The target is a type III secretion system protein from the Pseudomonas syringae group.

Target sequence: MPAELIDELAQRLPEQPTGPLAFTLLMPNLGTVRVNASKADNRWSIQMGFAKRDVLKRLQGHAGACRDSLSQALGQDVDLDMHEDFAA

Starting minibinder sequence: SKKEKKKYIKLFKKKIEEMIKEIEKEEEEEDEDEDEDEIEIKLLITLIILPLIFLAFLNEDFELEITFTLGGKKKFSFVITLKPKSSN

This is the structural model for those sequences.
Amino acid sequence: MPAELIDELAQRLPEQPTGPLAFTLLMPNLGTVRVNASKADNRWSIQMGFAKRDVLKRLQGHAGACRDSLSQALGQDVDLDMHEDFAA
Amino acid sequence: SKKEKKKYIKLFKKKIEEMIKEIEKEEEEEDEDEDEDEIEIKLLITLIILPLIFLAFLNEDFELEITFTLGGKKKFSFVITLKPKSSN
């Protein structure tokens, strides 16, 4: 049950209004990762900002896998953008 | 609604703990070849879906921050900070 919570909630997301979402991850080595997301027309637009340029370069190599994982979990197309976050 | 909110937050925390344990279990089976950045990248890619679903399902604007700490033997711990975006 708990292991499949993501699947249950993802199935309900098309029924939910989705405004802009934002959250921050503070990672010990990767540093600050700022995530912004919105949903429109059965498509998610997700932006990931990385405080460290070398972290961005490494994550860009994983962008395809990350996008595919998100799309499969959300059940919708995902536009994933990774960029350098200059806000310190 | 107050009881449901607390229950949903508990489930969110529990899922994060489960994902961390799965990553730590894989790390114990791996040699020292993986560095700490690669482990954190795996965590990031696996975890990012949970905050998205959590915020979307709550249908409220929150300032969500998750702080990760990496201890000895590559064990993760985390703290969740959740504040309403519009104060008052």

All structures here are computed, and every effect on binding is a prediction drawn from the modelled interface rather than a measurement.

## Variant 1: positions 41, 56 and 57

Editing binder isoleucine 41 to leucine, alanine 56 to glycine and phenylalanine 57 to alanine gives a variant predicted to underperform the parent sequence, here the starting design. Ile41, in the binder's second helix, lies against target Leu30, Arg58, Leu59 and His62, whereas leucine retains only His62. Ala57 trades target Leu9 for Leu13, and Gly56 makes only glancing contact. Poorer packing is a plausible cause, and the edits are discarded.

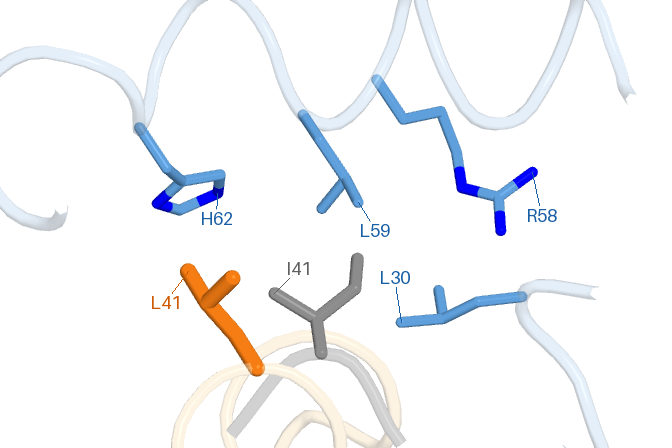
Isoleucine 41 to leucine, with the old side chain gray, the new one orange, and target Leu30, Arg58, Leu59 and His62 blue. Each close-up shows one of several predicted models, with close polar atoms joined by dashes; only those that persist from model to model count as bonds in the text.

## Variant 2: positions 19 and 37

Changing methionine 19 to isoleucine and aspartate 37 to glutamate is a predicted gain for binding. Position 19, in the first helix, makes no lasting target contact either way. Glu37 preserves the packing on target Leu30 and the salt bridge to Arg58, but approaches the like-charged Asp54. The contacts do not clearly explain the gain. This variant becomes the parent sequence.

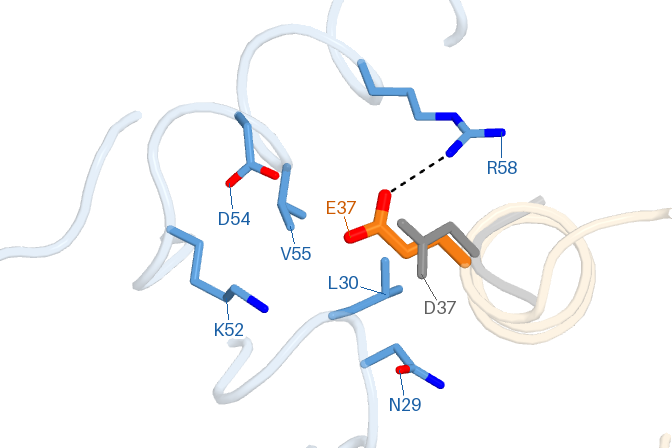
Aspartate 37 to glutamate, near target Asn29, Leu30, Asp54 and Arg58.

## Variant 3: positions 8, 36 and 65

Grafting tyrosine 8 to arginine, glutamate 36 to arginine and glutamate 65 to aspartate onto the parent sequence is expected to loosen its grip greatly. No reliable binding mode emerges. In the parent sequence, Tyr8 grazes target Leu9, Glu36 hydrogen-bonds to Asn29, and Glu65, on the first strand, rests on Leu26. Placing arginine in the acidic stretch that faces target Arg58 may be unfavorable, although the edits cannot be separated.

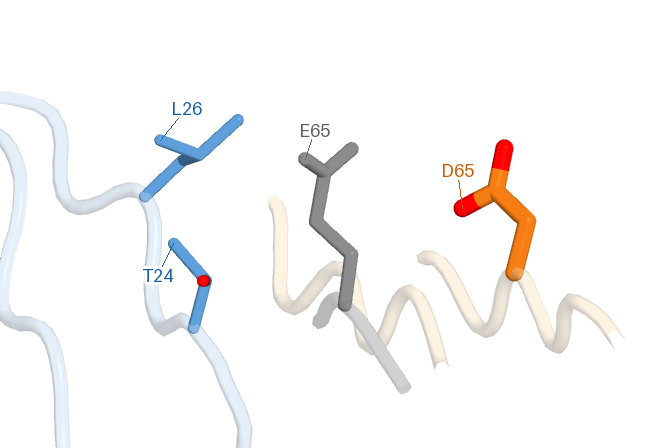
Glutamate 65 to aspartate, overlaid on the parent pose beside target Thr24 and Leu26.

## Variant 4: positions 24 and 85

The variant with glutamate 24 to isoleucine and lysine 85 to isoleucine is modelled as strongly affinity-reducing. Neither original residue holds the target, and Ile85 only brushes target Pro20. Some packing appears elsewhere, but binder Asp35 and Glu38 lose their salt bridges to target Arg58. Those losses may matter, though how these distant edits cause them is unclear.

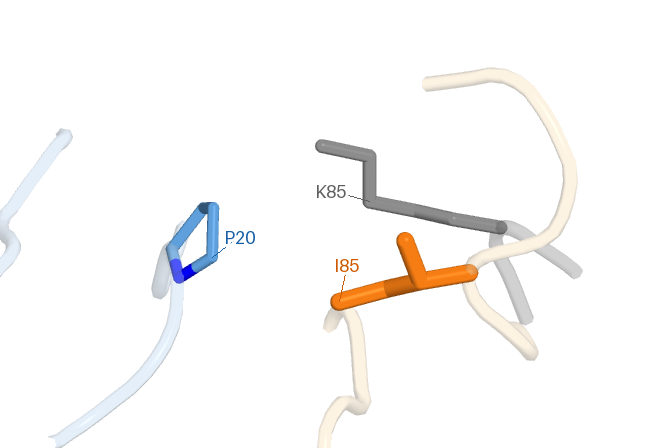
Lysine 85 to isoleucine near target Pro20, with the old binder overlaid on the new pose.

## Variant 5: positions 38, 44 and 55

With glutamate 38 to isoleucine, leucine 44 to phenylalanine and leucine 55 to methionine, the design is predicted to fall far below the parent sequence. The complex cannot be modelled with confidence. Isoleucine cannot reproduce Glu38's salt bridge to target Arg58, and an aromatic ring may crowd the site Leu44 fills between target Met48, Phe50 and Leu59. The edit at 55 also alters a residue touching target Phe23.

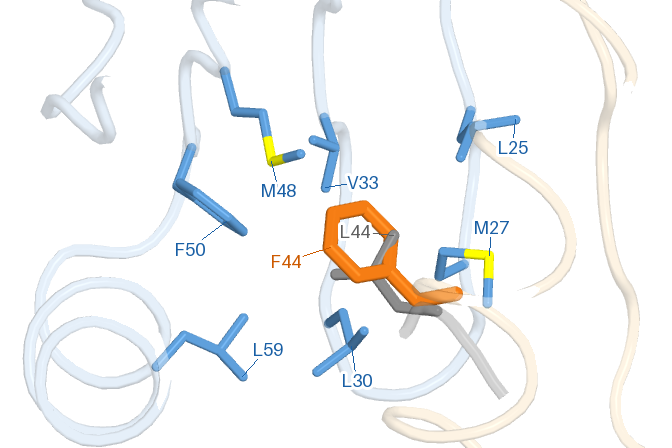
Leucine 44 to phenylalanine, among target residues including Met48, Phe50 and Leu59.

## Variant 6: positions 40 and 43

Changing glutamate 40 to aspartate and leucine 43 to glycine is a large computed loss for binding. The binder has no dependable placement. Glu40 ordinarily lies along the target loop from Met27 to Leu30, hydrogen-bonding to Asn29 and the loop backbone, and aspartate may be too short for this. Glycine removes the side chain that covers target Met27 and may also destabilize the helix.

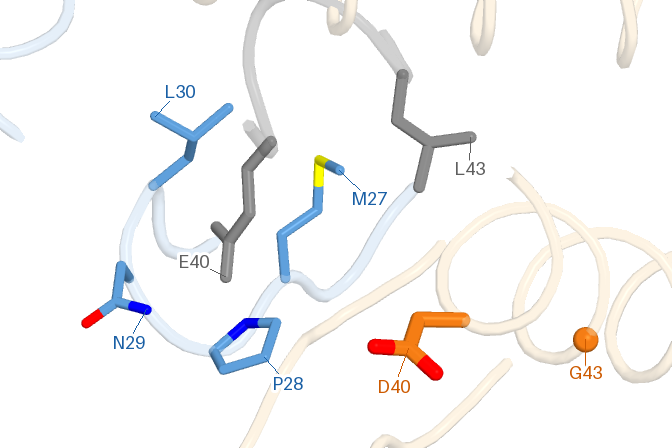
Glutamate 40 to aspartate and leucine 43 to glycine, overlaid on the parent pose beside target Met27 to Leu30.

## Variant 7: positions 35, 41 and 66

Introducing aspartate 35 to leucine, isoleucine 41 to glutamine and isoleucine 66 to glutamate is predicted to weaken the hold on the target severely. The model settles on no trustworthy arrangement. Leucine lacks the charge with which Asp35, in a binder loop, engages target Arg58. The other edits put polar groups where Ile41 meets target Leu30 and Leu59 and where Ile66 meets Leu25, probably a costly burial.

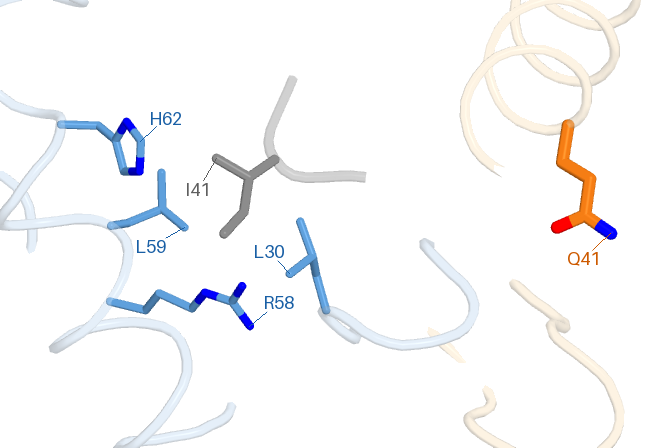
Isoleucine 41 to glutamine, overlaid on the parent pose among target Leu30, Arg58, Leu59 and His62.

## Variant 8: positions 38 and 51

Glutamate 38 to alanine with proline 51 to tryptophan is expected to reduce affinity sharply. Trp51 contacts target Phe23, as proline does, so its bulk gains no new partner. Ala38 gives up the salt bridge to target Arg58, and binder Asp35 and Ile41 also lose that arginine. Both the lost charge and the larger ring could contribute.

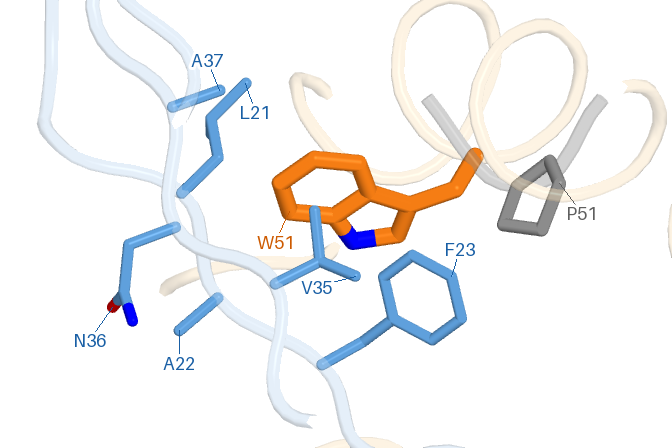
Proline 51 to tryptophan, near target Leu21, Phe23 and Val35.

## Variant 9: positions 18, 36 and 40

The set of glutamate 18 to arginine, glutamate 36 to arginine and glutamate 40 to aspartate is computed to perform far worse than the parent sequence. No credible pose results. Glu18 only skims target Pro2, but Glu36 and Glu40 both hydrogen-bond to target Asn29. Their edits recur from variants 3 and 6, suggesting that this loop contact is sensitive, although neither edit is tested alone.

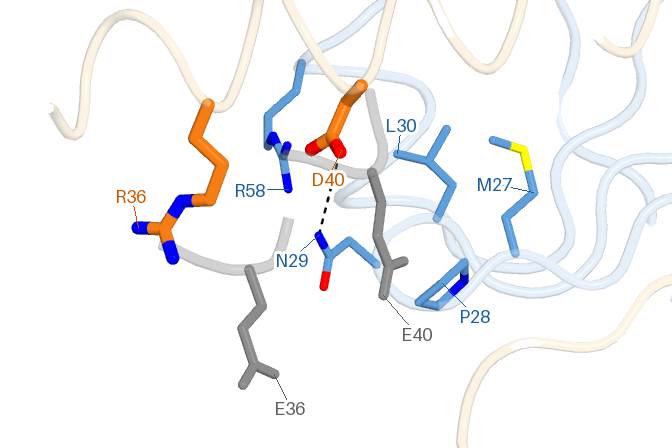
Glutamate 40 to aspartate and glutamate 36 to arginine, near target Met27 to Leu30 and Arg58.

## Variant 10: positions 49, 52 and 81

Combining isoleucine 49 to lysine, leucine 52 to isoleucine and threonine 81 to isoleucine is a predicted gain for binding. Leu52 touches only target Phe23, whereas Ile52 also reaches Trp44, Ile46 and Leu74. Lys49 keeps target Ala73 but releases Leu70 and Leu74, and position 81 stays clear of the target. Binder Ile48 and Ile53 add contacts with target Phe23 and Leu74, respectively. Fuller hydrophobic packing probably underlies the gain, and this variant becomes the parent sequence.

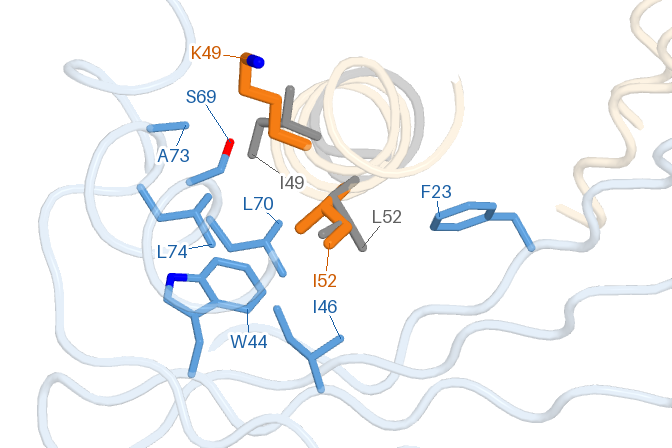
Leucine 52 to isoleucine and isoleucine 49 to lysine, near target Phe23, Trp44, Ile46, Leu70, Ala73 and Leu74.

## Variant 11: positions 14, 53 and 66

Grafting on lysine 14 to arginine, isoleucine 53 to leucine and isoleucine 66 to methionine leaves the predicted grip essentially unchanged. Position 14 stays off the interface, and Met66 preserves the backbone hydrogen bonds to target Thr24 and Leu26 and the packing on Leu25. Leu53 adds target Ile6 and Leu13, but binder Leu47, Leu50 and Ile52 each lose a partner, perhaps offsetting this. The parent sequence is retained.

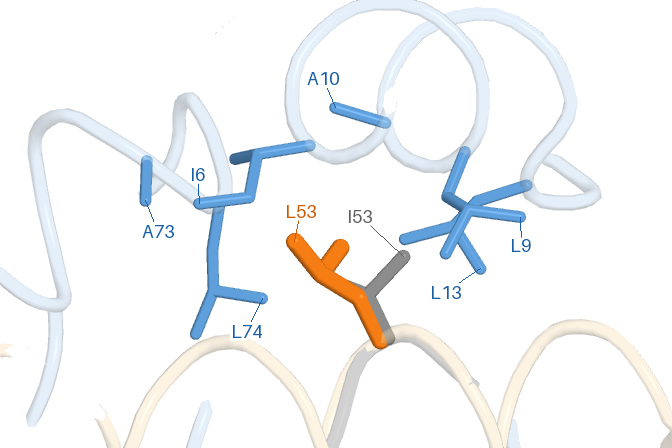
Isoleucine 53 to leucine, among target Ile6, Leu9, Ala10, Leu13 and Leu74.

## Variant 12: positions 41 and 79

The variant with isoleucine 41 to glutamate and valine 79 to arginine is modelled as much lower in affinity. Glu41 forms a salt bridge with target Arg58 but loses His62, while binder Asp35 and Glu38 lose their own bridges. The pose shifts, and position 79, previously uninvolved, makes a backbone hydrogen bond with target Leu26. A charge at the largely nonpolar position 41 may disturb the binder's seating.

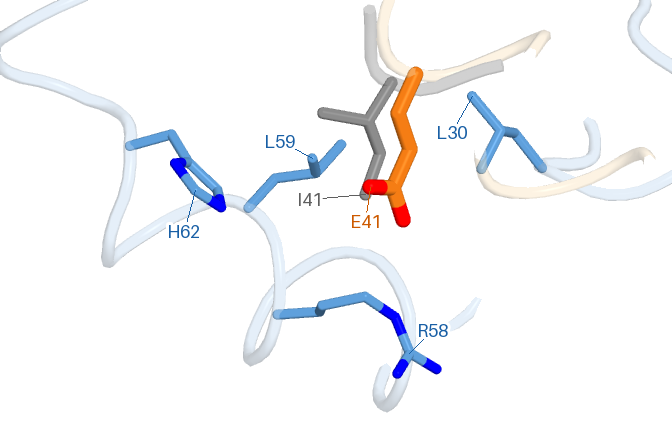
Isoleucine 41 to glutamate, beside target Leu30, Arg58, Leu59 and His62.

## Variant 13: positions 15, 41 and 56

With lysine 15 to leucine, isoleucine 41 to glutamate and alanine 56 to isoleucine, the design is predicted to trail the parent sequence by far. Leu15 exchanges target Ile6 for Pro2 and Leu5, and Ile56 adds Trp44. As in variant 12, however, the pose shifts, Glu41 pairs with target Arg58 while binder Asp35 and Glu38 let go, and binder Leu43 leaves target Met27. The repetition implicates the shared edit.

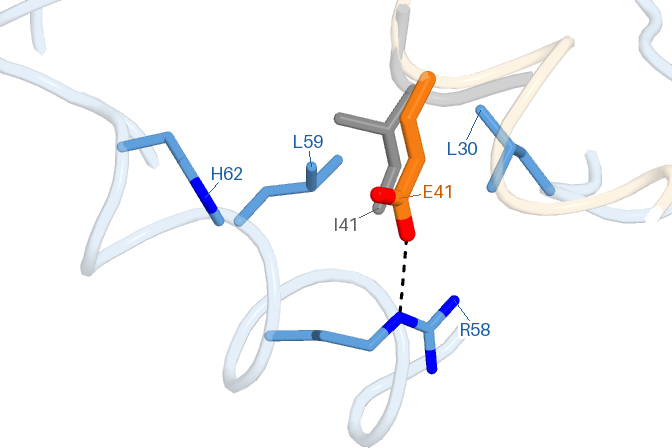
Isoleucine 41 to glutamate in this variant, with target Leu30, Arg58, Leu59 and His62.

## Variant 14: positions 48, 57 and 79

Editing isoleucine 48 to valine, phenylalanine 57 to isoleucine and valine 79 to arginine is about binding-neutral in the prediction. The shorter Val48 loses target Met48 but keeps Phe23, Val35 and Leu70, and Ile57 retains Leu9 while adding Arg12. Arg79 makes no stable contact, and its tolerance here points further to Glu41 in variant 12. The parent sequence stands.

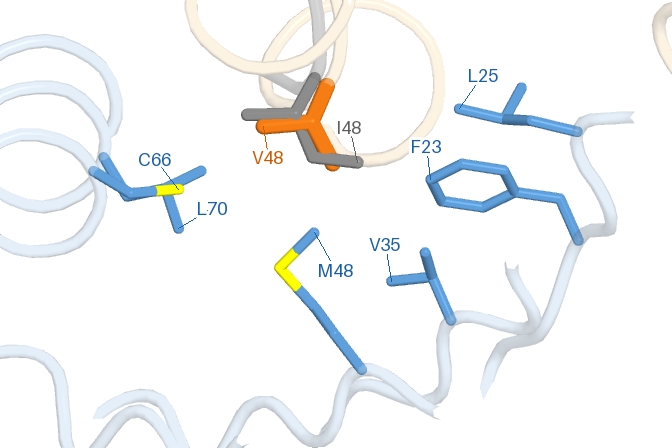
Isoleucine 48 to valine, among target Phe23, Val35, Met48 and Leu70.

## Variant 15: positions 51 and 70

Introducing proline 51 to phenylalanine and leucine 70 to methionine is expected to loosen the binder's grip. Position 70 remains in marginal contact with target Pro28 and Asn29. Phe51 adds target Leu25 to Phe23, but binder Leu44 loses target Phe50 and binder Ile48 loses target Val35. The ring may displace neighboring helix contacts, consistent with the result for tryptophan in variant 8.

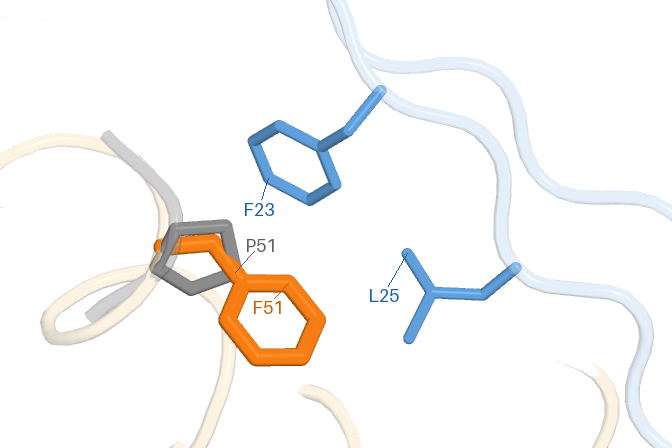
Proline 51 to phenylalanine, beside target Phe23 and Leu25.

## Variant 16: positions 35, 38 and 55

The variant with aspartate 35 to phenylalanine, glutamate 38 to tyrosine and leucine 55 to isoleucine is predicted to bind far more weakly. Ile55 retains leucine's contacts with target Leu21 and Phe23. Neither aromatic residue finds a lasting partner, and both salt bridges from these positions to target Arg58 disappear, which is the likeliest explanation.

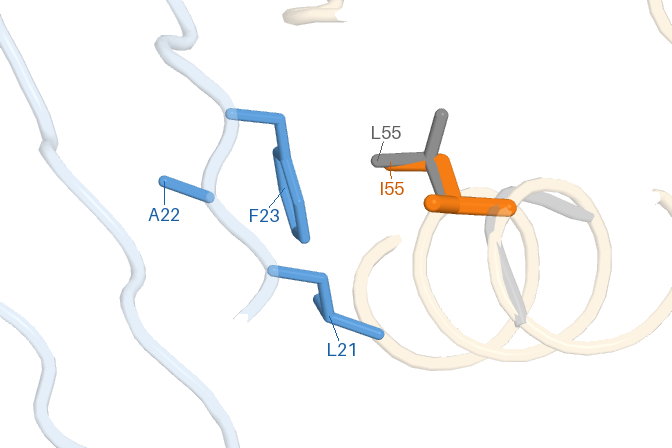
Leucine 55 to isoleucine, beside target Leu21, Ala22 and Phe23.

## What the predictions favor

The best design overall is variant 10, which carries Ile19 and Glu37 from variant 2 together with Lys49, Ile52 and Ile81. It is predicted to bind better than the starting design, with a confidently modelled interface.

Final sequence: SKKEKKKYIKLFKKKIEEIIKEIEKEEEEEDEDEDEEEIEIKLLITLIKLPIIFLAFLNEDFELEITFTLGGKKKFSFVIILKPKSSN

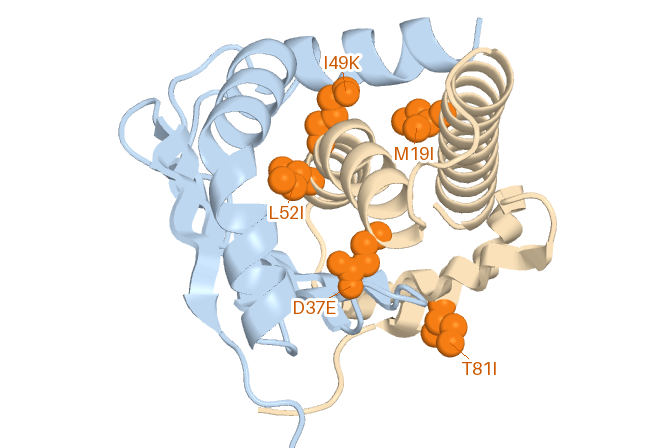
The final complex, with the target pale blue, the binder pale orange and side chains that differ from the start as orange spheres.

The predictions favor a binder that presents acidic residues at 35, 37 and 38 to target Arg58, and glutamates at 36 and 40 to the target loop around Asn29. The second helix should offer aliphatic side chains to the hydrophobic surface: isoleucine at 41, leucine at 43 and 44, and isoleucine at 52, where it reaches target Phe23, Trp44, Ile46 and Leu74. The first strand, from 64 to 68, should pair with the backbone of target Thr24 and Leu26, with a nonpolar residue at 66 over Leu25. Conservative hydrophobic exchanges at 48, 53, 57 and 66 appear tolerable.

Because every variant combines edits, the cautions are inferences. The predictions disfavor removing the acids around target Arg58, shortening binder Glu40, making 41 polar or charged, and placing aromatic rings at 44 or in place of Pro51.